The target was the preprotein translocase subunit SecB from Limosilactobacillus reuteri, possibly a single domain of it: MVSSKGVEPKIKFTGYKVKKLTYGMKIELEKPDFQAKYALTTDKKGAEIEISINFRGKYHQKGQLILAGQFSLAEDLNDEEIKMFVSQNGVAMLYPYARTIVSVITSLDDSNVSVLPTLNFVDMLKRNNDE

The starting binder was a 122-residue nanobody (VHH): QVQLVESGGGSVQPGESLRLSCQASGRLFGFFLMAWYRQAPGKQRELVARILGDEPLDYGDSAWGRFTISRDNTRNTVYLQMTSLNVEDTAVYYCNGLAFPDGLTYDSKEYWGRGTQVTVSS

Predicted complex (target, then binder):
């Protein structure tokens, strides 16, 4: 969750993208279980932070998530400050989304699921359509 | 060069407490994930606790309810407060961290300390 304190933020989270998601019984995972990298735009006003997380399911499944977050940076930061805010704040802002994605994926093996009813969309569309 | 140096290990009796410290030396910025692992004789290294930024992330099963990980960013130090120690806690405790080490690389790097011995005996 992004802080709502009265101080102008040095780094703002603006969105994320899943770059890779694998999950299954015979997945081989490379070490380490947690990695990160980042890249800056040429003008240093934006950053992308990519985290890679190995995770395990309930029934011996293994998985890997690579999640990229997009951030805007305050204009008055030097290179050392950028690296500090990326590492201290940026990774922490992105991680909760990764946690949620992993939780959803690993819950697919849960025996207690809600099943949507079967619908006949062809019949429904014919009833709604005069053509 | 970045090094992680553990301290605070020693010998205690069952039921007592210890506080381990891990201080990053050298160029000290950018540790976003810090952890404690331990390895008892004849056993595999196992996770004790991890902290992401300023928030504890998870604890190993053996540490649940008894150990607390915390971090002091002004000192670049991570602590492990251990309480209610028992004989099964005897191990070498290792500090581990992920950081962006310098301005020429954008990939994180994993660092390990040399370990500190904790011995619990009656």
């Amino acid at each position: 969750m992004v802080s709502s304190k009265g101080v102008e933020p040095k780094i703002k989270f603006t969105g994320y993208k899943v770059k890779k998601l694998t999950y299954g019984m015979k997945i081989e995972l490379e070490k380490p279980d947690f990695q990160a990298k980042y890249a800056l735009t040429t003008d240093k006003k934006g950053a992308e932070i990519e985290i890679s997380i190995n995770f395990r399911g309930k029934y011996h499944q293994k998985g890997q998530l690579i999640l990229a977050g997009q951030f805007s940076l305050a204009e008055d930061l030097n290179d050392e400050e950028i690296k500090m805010f990326v590492s201290q704040n940026g990774v922490a802002m992105l991680y909760p989304y990764a946690r949620t994605i992993v939780s959803v994926i690993t819950s697919l093996d849960d025996s207690n699921v809600s099943v949507l009813p079967t619908l006949n969309f062809v019949d429904m569309l014919k009833r709604n359509n005069d053509e | 060069q970045v090094q992680l140096v553990e301290s605070g290990g020693g010998s205690v009796q069952p039921g007592e407490s210890l506080r381990l410290s891990c201080q990053a030396s050298g160029r000290l910025f950018g540790f976003f994930l810090m952890a404690w692992y331990r390895q008892a004789p004849g056993k595999q290294r196992e996770l004790v606790a991890r902290i992401l930024g300023d928030e504890p992330l998870d604890y190993g099963d053996s540490a649940w309810g008894r150990f607390t990980i915390s971090r002091d960013n002004t000192r670049n130090t991570v602590y492990l407060q251990m309480t209610s120690l028992n004989v099964e806690d005897t191990a070498v405790y290792y500090c581990n961290g992920l950081a962006f080490p310098d301005g020429l690389t954008y990939d994180s790097k994993e660092y390990w300390g040399r370990g500190t011995q904790v011995t619990v005996s009656s």

The site combined a target strand, Phe34 to Leu40, with helical residues including Glu80, Lys83, Ser87, Gln88, Val91 and Tyr95. The binder's CDR3 lay along the strand, CDR1 spanned strand and helices, and CDR2 rested on target Tyr95. Numbering ran sequentially along each chain, without an antibody scheme. All structures and effects on binding were computed estimates, and none was tested experimentally. Each variant was built on, and compared with, the best design so far, termed the incumbent.

The first variant combined p.Tyr106Gln and p.Ser108Thr in CDR3 and came out behind in the prediction. Binder Tyr106 and Ser108 had formed backbone hydrogen bonds with target Tyr38 and Ala36, respectively, and packed against them. The variant could not be placed reliably. Losing the aromatic ring or adding a branch beside the strand may have been responsible.

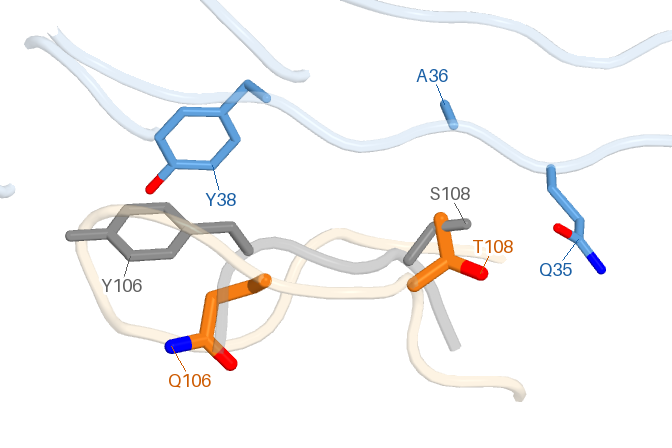
Mutations p.Tyr106Gln and p.Ser108Thr near target Gln35, Ala36 and Tyr38, with old side chains gray, new ones orange and target residues blue. Here and below, any dashes link polar atoms that lie close in one sampled model; the text follows the consensus of the predictions, so the two can differ.

With p.Leu57Val in CDR2 and p.Tyr106Ile in CDR3, computed binding went down. The original side chains had rested against target Tyr95 and Tyr38, respectively, and the new model gave no dependable pose. Both replacements were hydrophobic but shorter and beta-branched, so either might have fitted its aromatic partner less well.

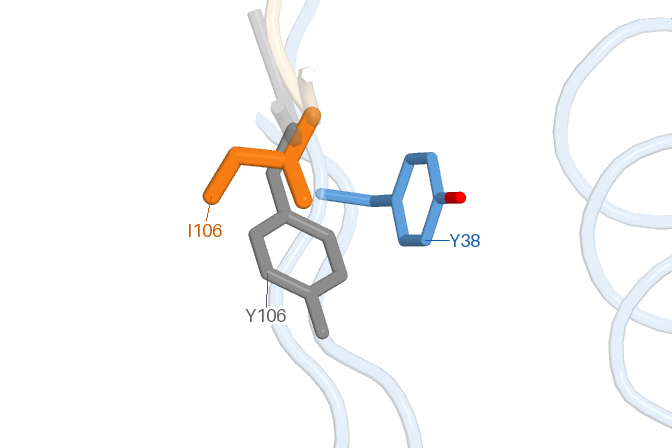
Mutation p.Tyr106Ile beside target Tyr38.

The CDR1 mutation p.Phe32Thr was predicted to diminish binding. Binder Phe32 had bridged target Phe34 and Ala36 on the strand and Ser87 and Val91 on the helical side. The variant's placement was uncertain, but a small, polar threonine probably could not fill this largely nonpolar space.

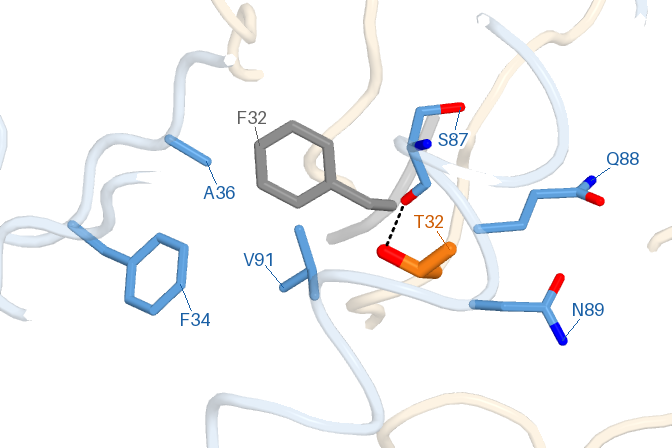
Mutation p.Phe32Thr among target Phe34, Ala36, Ser87 and Val91.

For p.Leu33Gly in CDR1 with p.Asp102Leu in CDR3, the predicted effect was negative. Binder Leu33 had leaned on target Phe34, whereas binder Asp102 only grazed target Lys83. No trustworthy arrangement emerged afterward. The pair removed both a hydrophobic contact and a negative charge near a lysine, and either loss could have mattered.

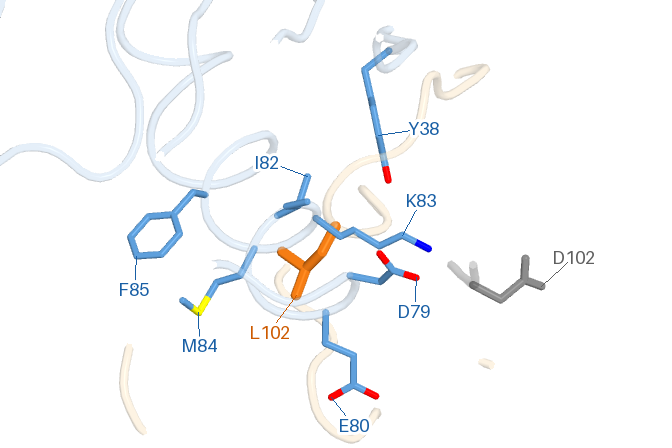
Mutation p.Asp102Leu, overlaid on the earlier design's pose, near target Tyr38, Glu80 and Lys83.

The neighboring CDR3 mutations p.Leu104Pro and p.Thr105Arg were predicted to boost binding, and this variant became the incumbent. Neither original residue had held a steady target contact. Pro104 likewise had none, and Arg105 merely brushed target Lys83, so the contacts did not explain the gain. Proline may have steadied the loop, but its effect was not isolated.

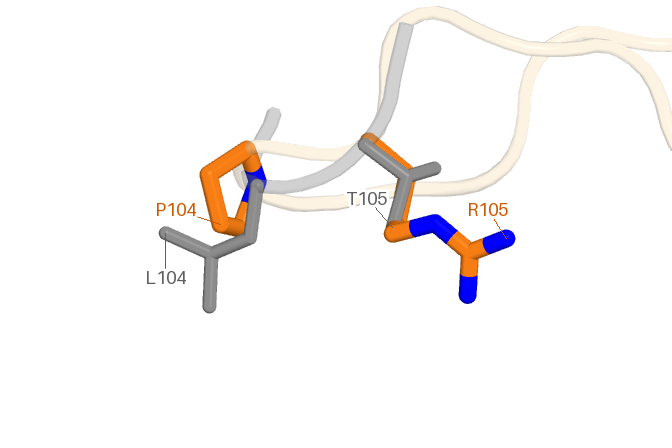
Mutations p.Leu104Pro and p.Thr105Arg, with no target residue close enough to be drawn.

A variant carrying p.Leu52Ile in CDR2 and p.Tyr106Leu in CDR3 came out behind in the prediction. Binder residue 52 stayed against target Tyr95 but exchanged target Ala92 for Val91. Leu106 preserved both the backbone bond and the packing with target Tyr38. With so much retained, the cost may have lain in a poorer fit at either position.

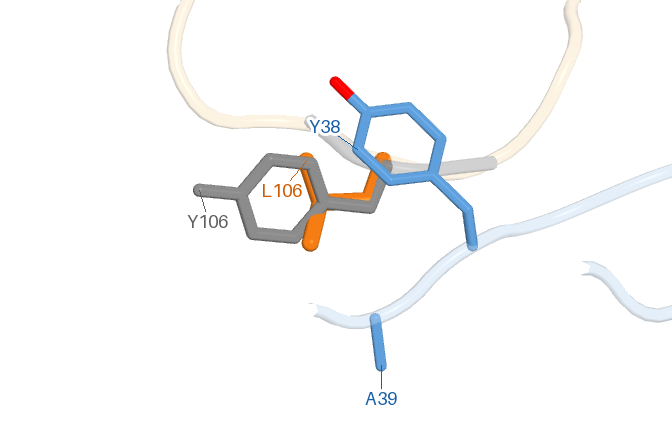
Mutation p.Tyr106Leu next to target Tyr38 and Ala39.

Computed binding was essentially unchanged by p.Arg105Gln in CDR3, and the incumbent kept its arginine. Both side chains made only glancing contact with target Lys83. A positive charge here therefore seemed unnecessary for the earlier gain.

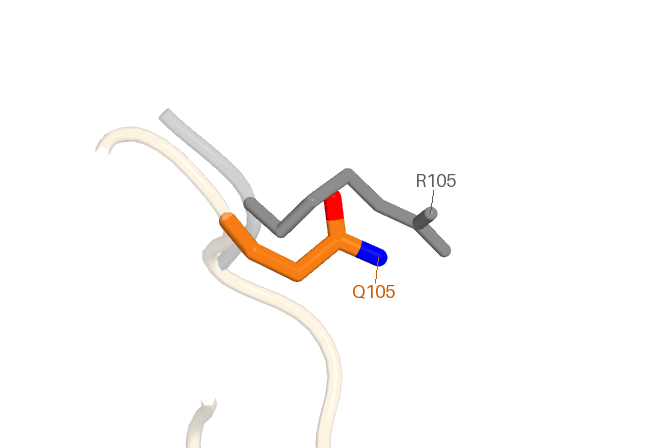
Mutation p.Arg105Gln, with no target residue within drawing range.

The CDR1 mutation p.Phe32Tyr finished about level in the prediction and was not adopted. Tyrosine kept the packing against target Phe34, Ala36, Ser87 and Val91 and added a hydrogen bond to the Ala36 backbone. Elsewhere, binder Asn73 gained a hydrogen bond to target Gln88, while binder Ser108 stopped packing against target Ala36. Taken with the threonine result, this suggested that the ring mattered more than a hydroxyl.

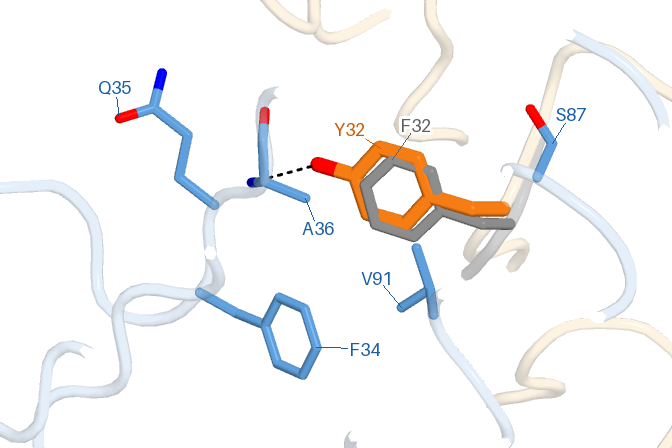
Mutation p.Phe32Tyr amid target Phe34, Ala36, Ser87 and Val91.

The predicted effect of p.Ser108Pro in CDR3 was strongly negative. Serine had bonded to the backbone of target Ala36 through both its own backbone and its hydroxyl, and the variant found no reliable pose. Proline has neither an amide hydrogen nor a hydroxyl, so it probably disrupted this pairing.

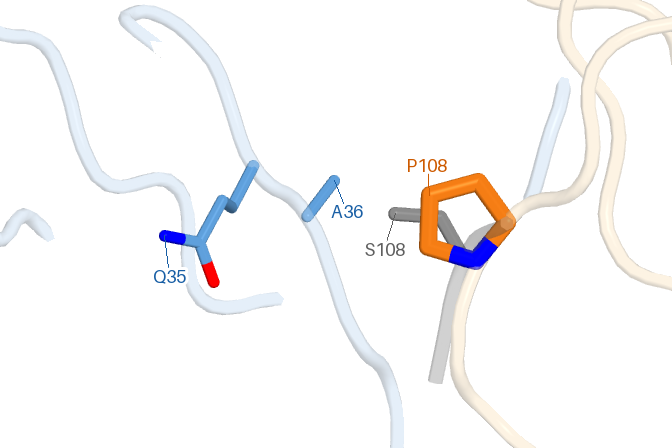
Mutation p.Ser108Pro opposite target Gln35 and Ala36.

Combining p.Leu52Ile in CDR2 with p.Leu98Gln in CDR3 sent computed binding down. Ile52 retained target Tyr95 but lost Ala92, while binder residue 98 traded packing against target Phe34 for a hydrogen bond to its backbone. Both variants containing Ile52 had fallen behind, which cast suspicion on it without isolating it.

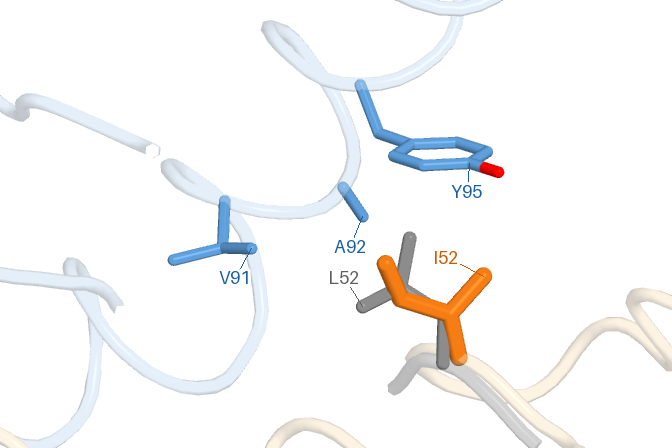
Mutation p.Leu52Ile near target Val91, Ala92 and Tyr95.

Together, p.Leu57Tyr in CDR2 and p.Gly103Ala in CDR3 came out far behind in the prediction. Binder Leu57 had contacted target Tyr95, and the Gly103 backbone had hydrogen-bonded to target Lys83. The new contacts could not be assigned with confidence. Tyrosine may have crowded the helix, or alanine may have resisted a loop conformation open to glycine.

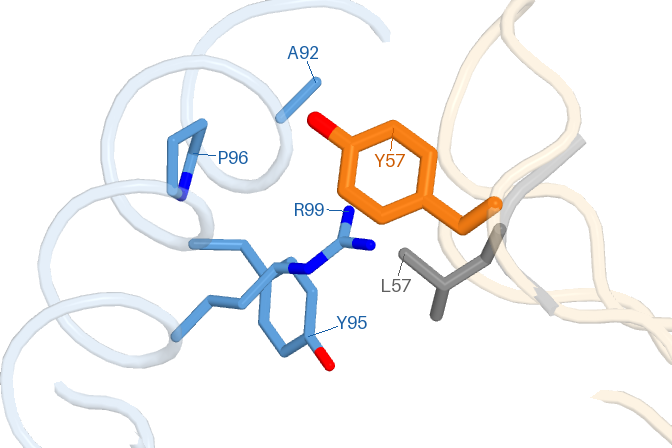
Mutation p.Leu57Tyr beside target Ala92, Tyr95, Pro96 and Arg99.

Computed binding went down sharply with p.Ser108Arg in CDR3. Serine's close, hydrogen-bonded fit against target Ala36 gave way to an unresolved pose. Arginine, unlike proline, retains its backbone amide hydrogen, so the two results suggested that this position also needed a small side chain.

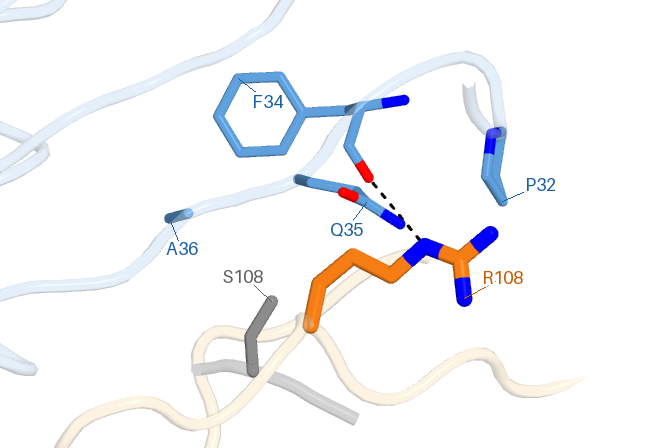
Mutation p.Ser108Arg near target Pro32, Phe34, Gln35 and Ala36.

The CDR3 mutation p.Tyr106Arg was predicted to diminish binding greatly. Residue 106 lost its backbone bond and packing with target Tyr38 and only skimmed target Ala36 and Lys37. Binder Arg105 took over the bond, Pro104 took over the packing, and Asp107 met target Gln35, suggesting that the loop had slipped along the strand. Binder Phe100 also lost target Lys37 and Lys83, and binder Pro101 lost its backbone bond to that same Lys83.

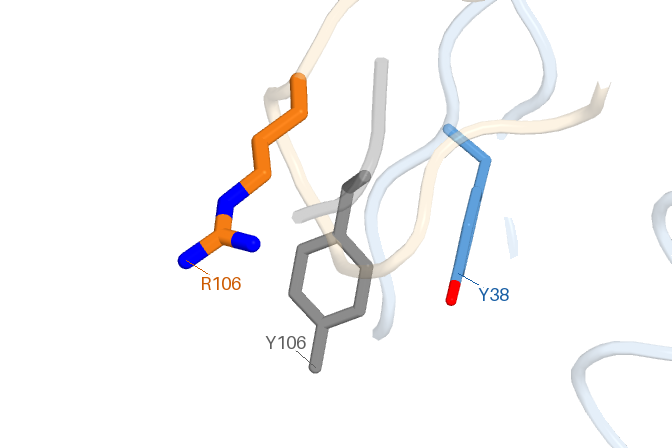
Mutation p.Tyr106Arg alongside target Tyr38.

For p.Leu52Phe in CDR2, the predicted effect was large and negative. Leucine had nestled against target Ala92 and Tyr95, whereas the variant could not be positioned convincingly. The rigid ring was probably too bulky, and the isoleucine variants also hinted that hydrophobicity alone was insufficient here.

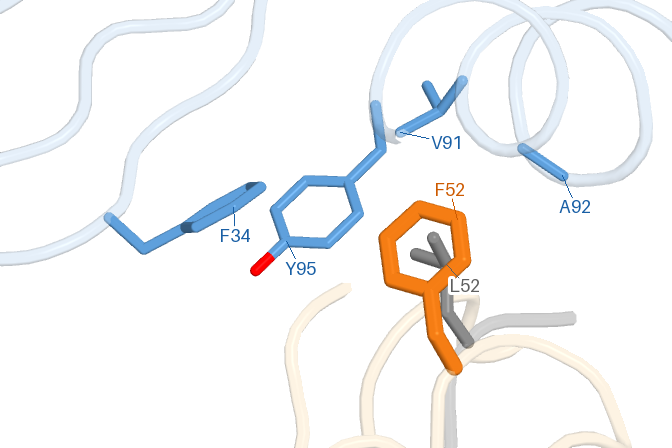
Mutation p.Leu52Phe among target Phe34, Val91, Ala92 and Tyr95.

With p.Gly30Leu in CDR1, computed binding went up, and the mutation was carried forward. Glycine had scarcely reached target Ser87 and Gln88. Leucine packed against target Lys83 and hydrogen-bonded through its backbone to Ser87, while binder framework residues Arg71 and Asn73 gained hydrogen bonds to target Gln88. The hydrocarbon stem of lysine is a suitable partner for leucine, and this contact may have seated the loop more closely.

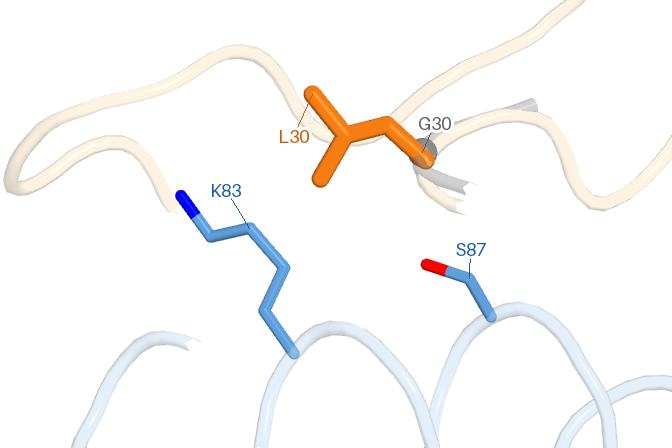
Mutation p.Gly30Leu next to target Lys83 and Ser87.

On its own, p.Leu98Gln in CDR3 had a roughly neutral predicted effect, leaving the incumbent in place. Packing against target Phe34 again gave way to a hydrogen bond with its backbone. Binder Leu52 picked up contact with that phenylalanine, and binder Arg71 lost its bond to target Gln88. This tolerance pointed to p.Leu52Ile as the likelier liability in the earlier pair, although the background had since changed.

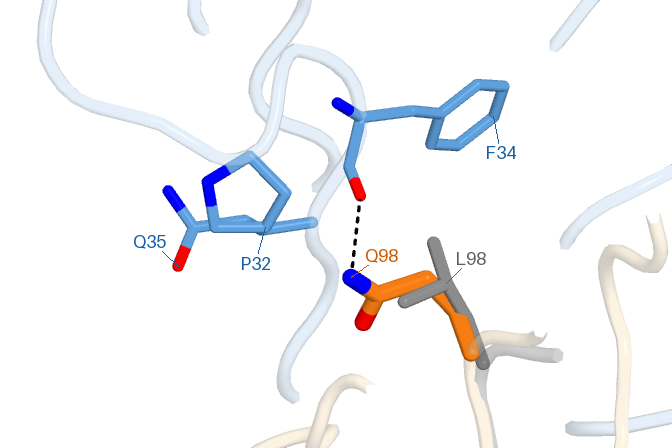
Mutation p.Leu98Gln near target Pro32, Phe34 and Gln35.

The CDR3 pair p.Pro101Gly and p.Asp107Pro came out ahead in the prediction and entered the incumbent. The mutated positions kept their contacts: a backbone bond from residue 101 to target Lys83, and a marginal approach of residue 107 to target Ala36 and Lys37. Around them, binder Phe100 gained target Val91, while target Lys83 acquired a salt bridge with binder Asp102 and packing from Tyr106, losing its bonds to the backbones of binder Gly103 and Arg105. Redistributing flexibility plausibly let the loop settle differently, though neither mutation could be credited alone.

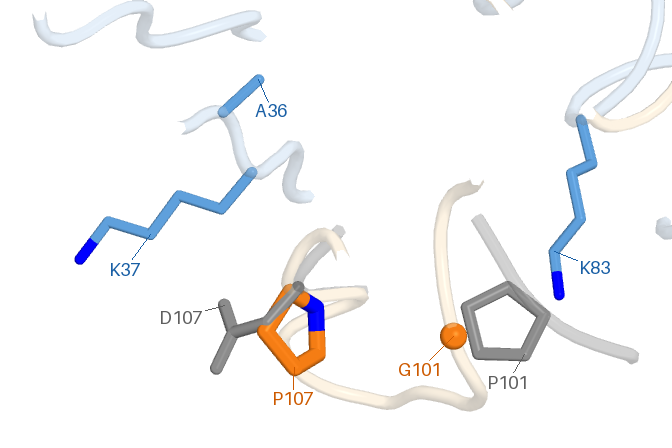
Mutations p.Pro101Gly and p.Asp107Pro with target Ala36, Lys37 and Lys83.

Introducing p.Arg50Tyr in CDR2 with p.Phe100Leu in CDR3 was predicted to diminish binding substantially. Binder residue 50 had no persistent target contact in either form. Leu100 retained most of phenylalanine's partners but no longer reached target Val91. The pose shifted, breaking the bond from binder Leu30 to target Ser87 and the links from binder Gly101 and Asp102 to target Lys83. A smaller anchor could have caused this, but an indirect effect of Tyr50 remained possible.

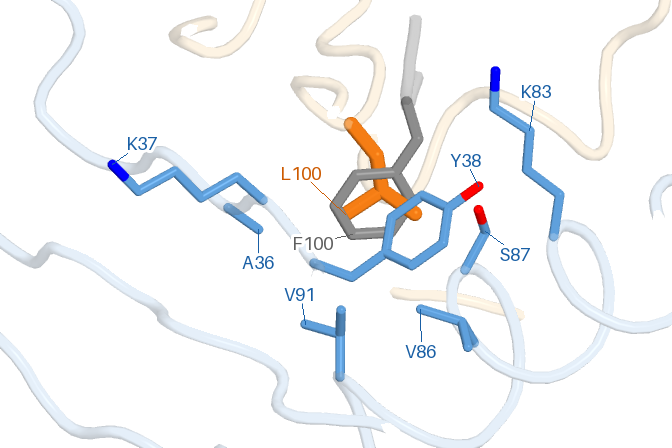
Mutation p.Phe100Leu among target Ala36, Tyr38, Val86, Ser87 and Val91.

The best design overall carried p.Gly30Leu, p.Pro101Gly, p.Leu104Pro, p.Thr105Arg and p.Asp107Pro. It came out far ahead of the start in the prediction, with a moderately confident modeled interface. Its sequence was: QVQLVESGGGSVQPGESLRLSCQASGRLFLFFLMAWYRQAPGKQRELVARILGDEPLDYGDSAWGRFTISRDNTRNTVYLQMTSLNVEDTAVYYCNGLAFGDGPRYPSKEYWGRGTQVTVSS

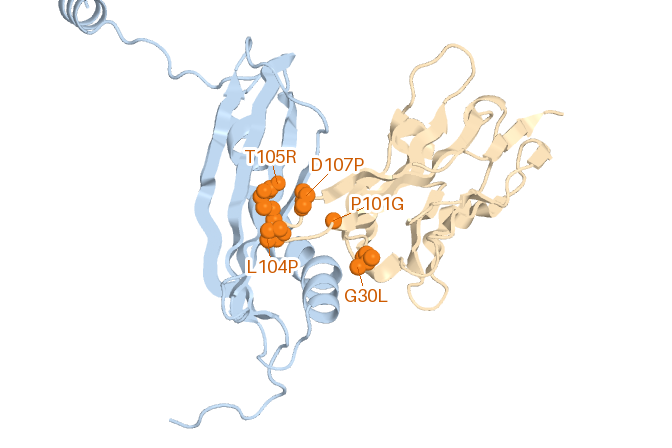
The whole final complex, with the target pale blue, the binder pale orange and side chains differing from the start shown as orange spheres.

Overall, the predictions favored a binder that paired its CDR3 backbone with target Ala36 and Tyr38, using a small serine at position 108 and an aromatic tyrosine at 106. They favored rings between strand and helices, with phenylalanine or tyrosine at binder position 32 and, less certainly, phenylalanine at 100. Leucine was preferred at binder positions 52 and 57 against target Tyr95, and at 33 against target Phe34, although 33 and 57 were changed only in pairs. Around target Lys83, the favored arrangement combined packing from binder Leu30 with an acidic Asp102, in a CDR3 containing Gly101, Pro104 and Pro107. Binder Arg27 added a salt bridge to target Glu80, and Asn73 and the CDR1 backbone bonded to target Gln88.

Binder positions 98 and 105 tolerated glutamine. The predictions most clearly disfavored proline or arginine at 108, arginine at 106, phenylalanine at 52 and threonine at 32, changes likely to disturb the strand pairing, crowd the helical surface or leave the nonpolar space underfilled.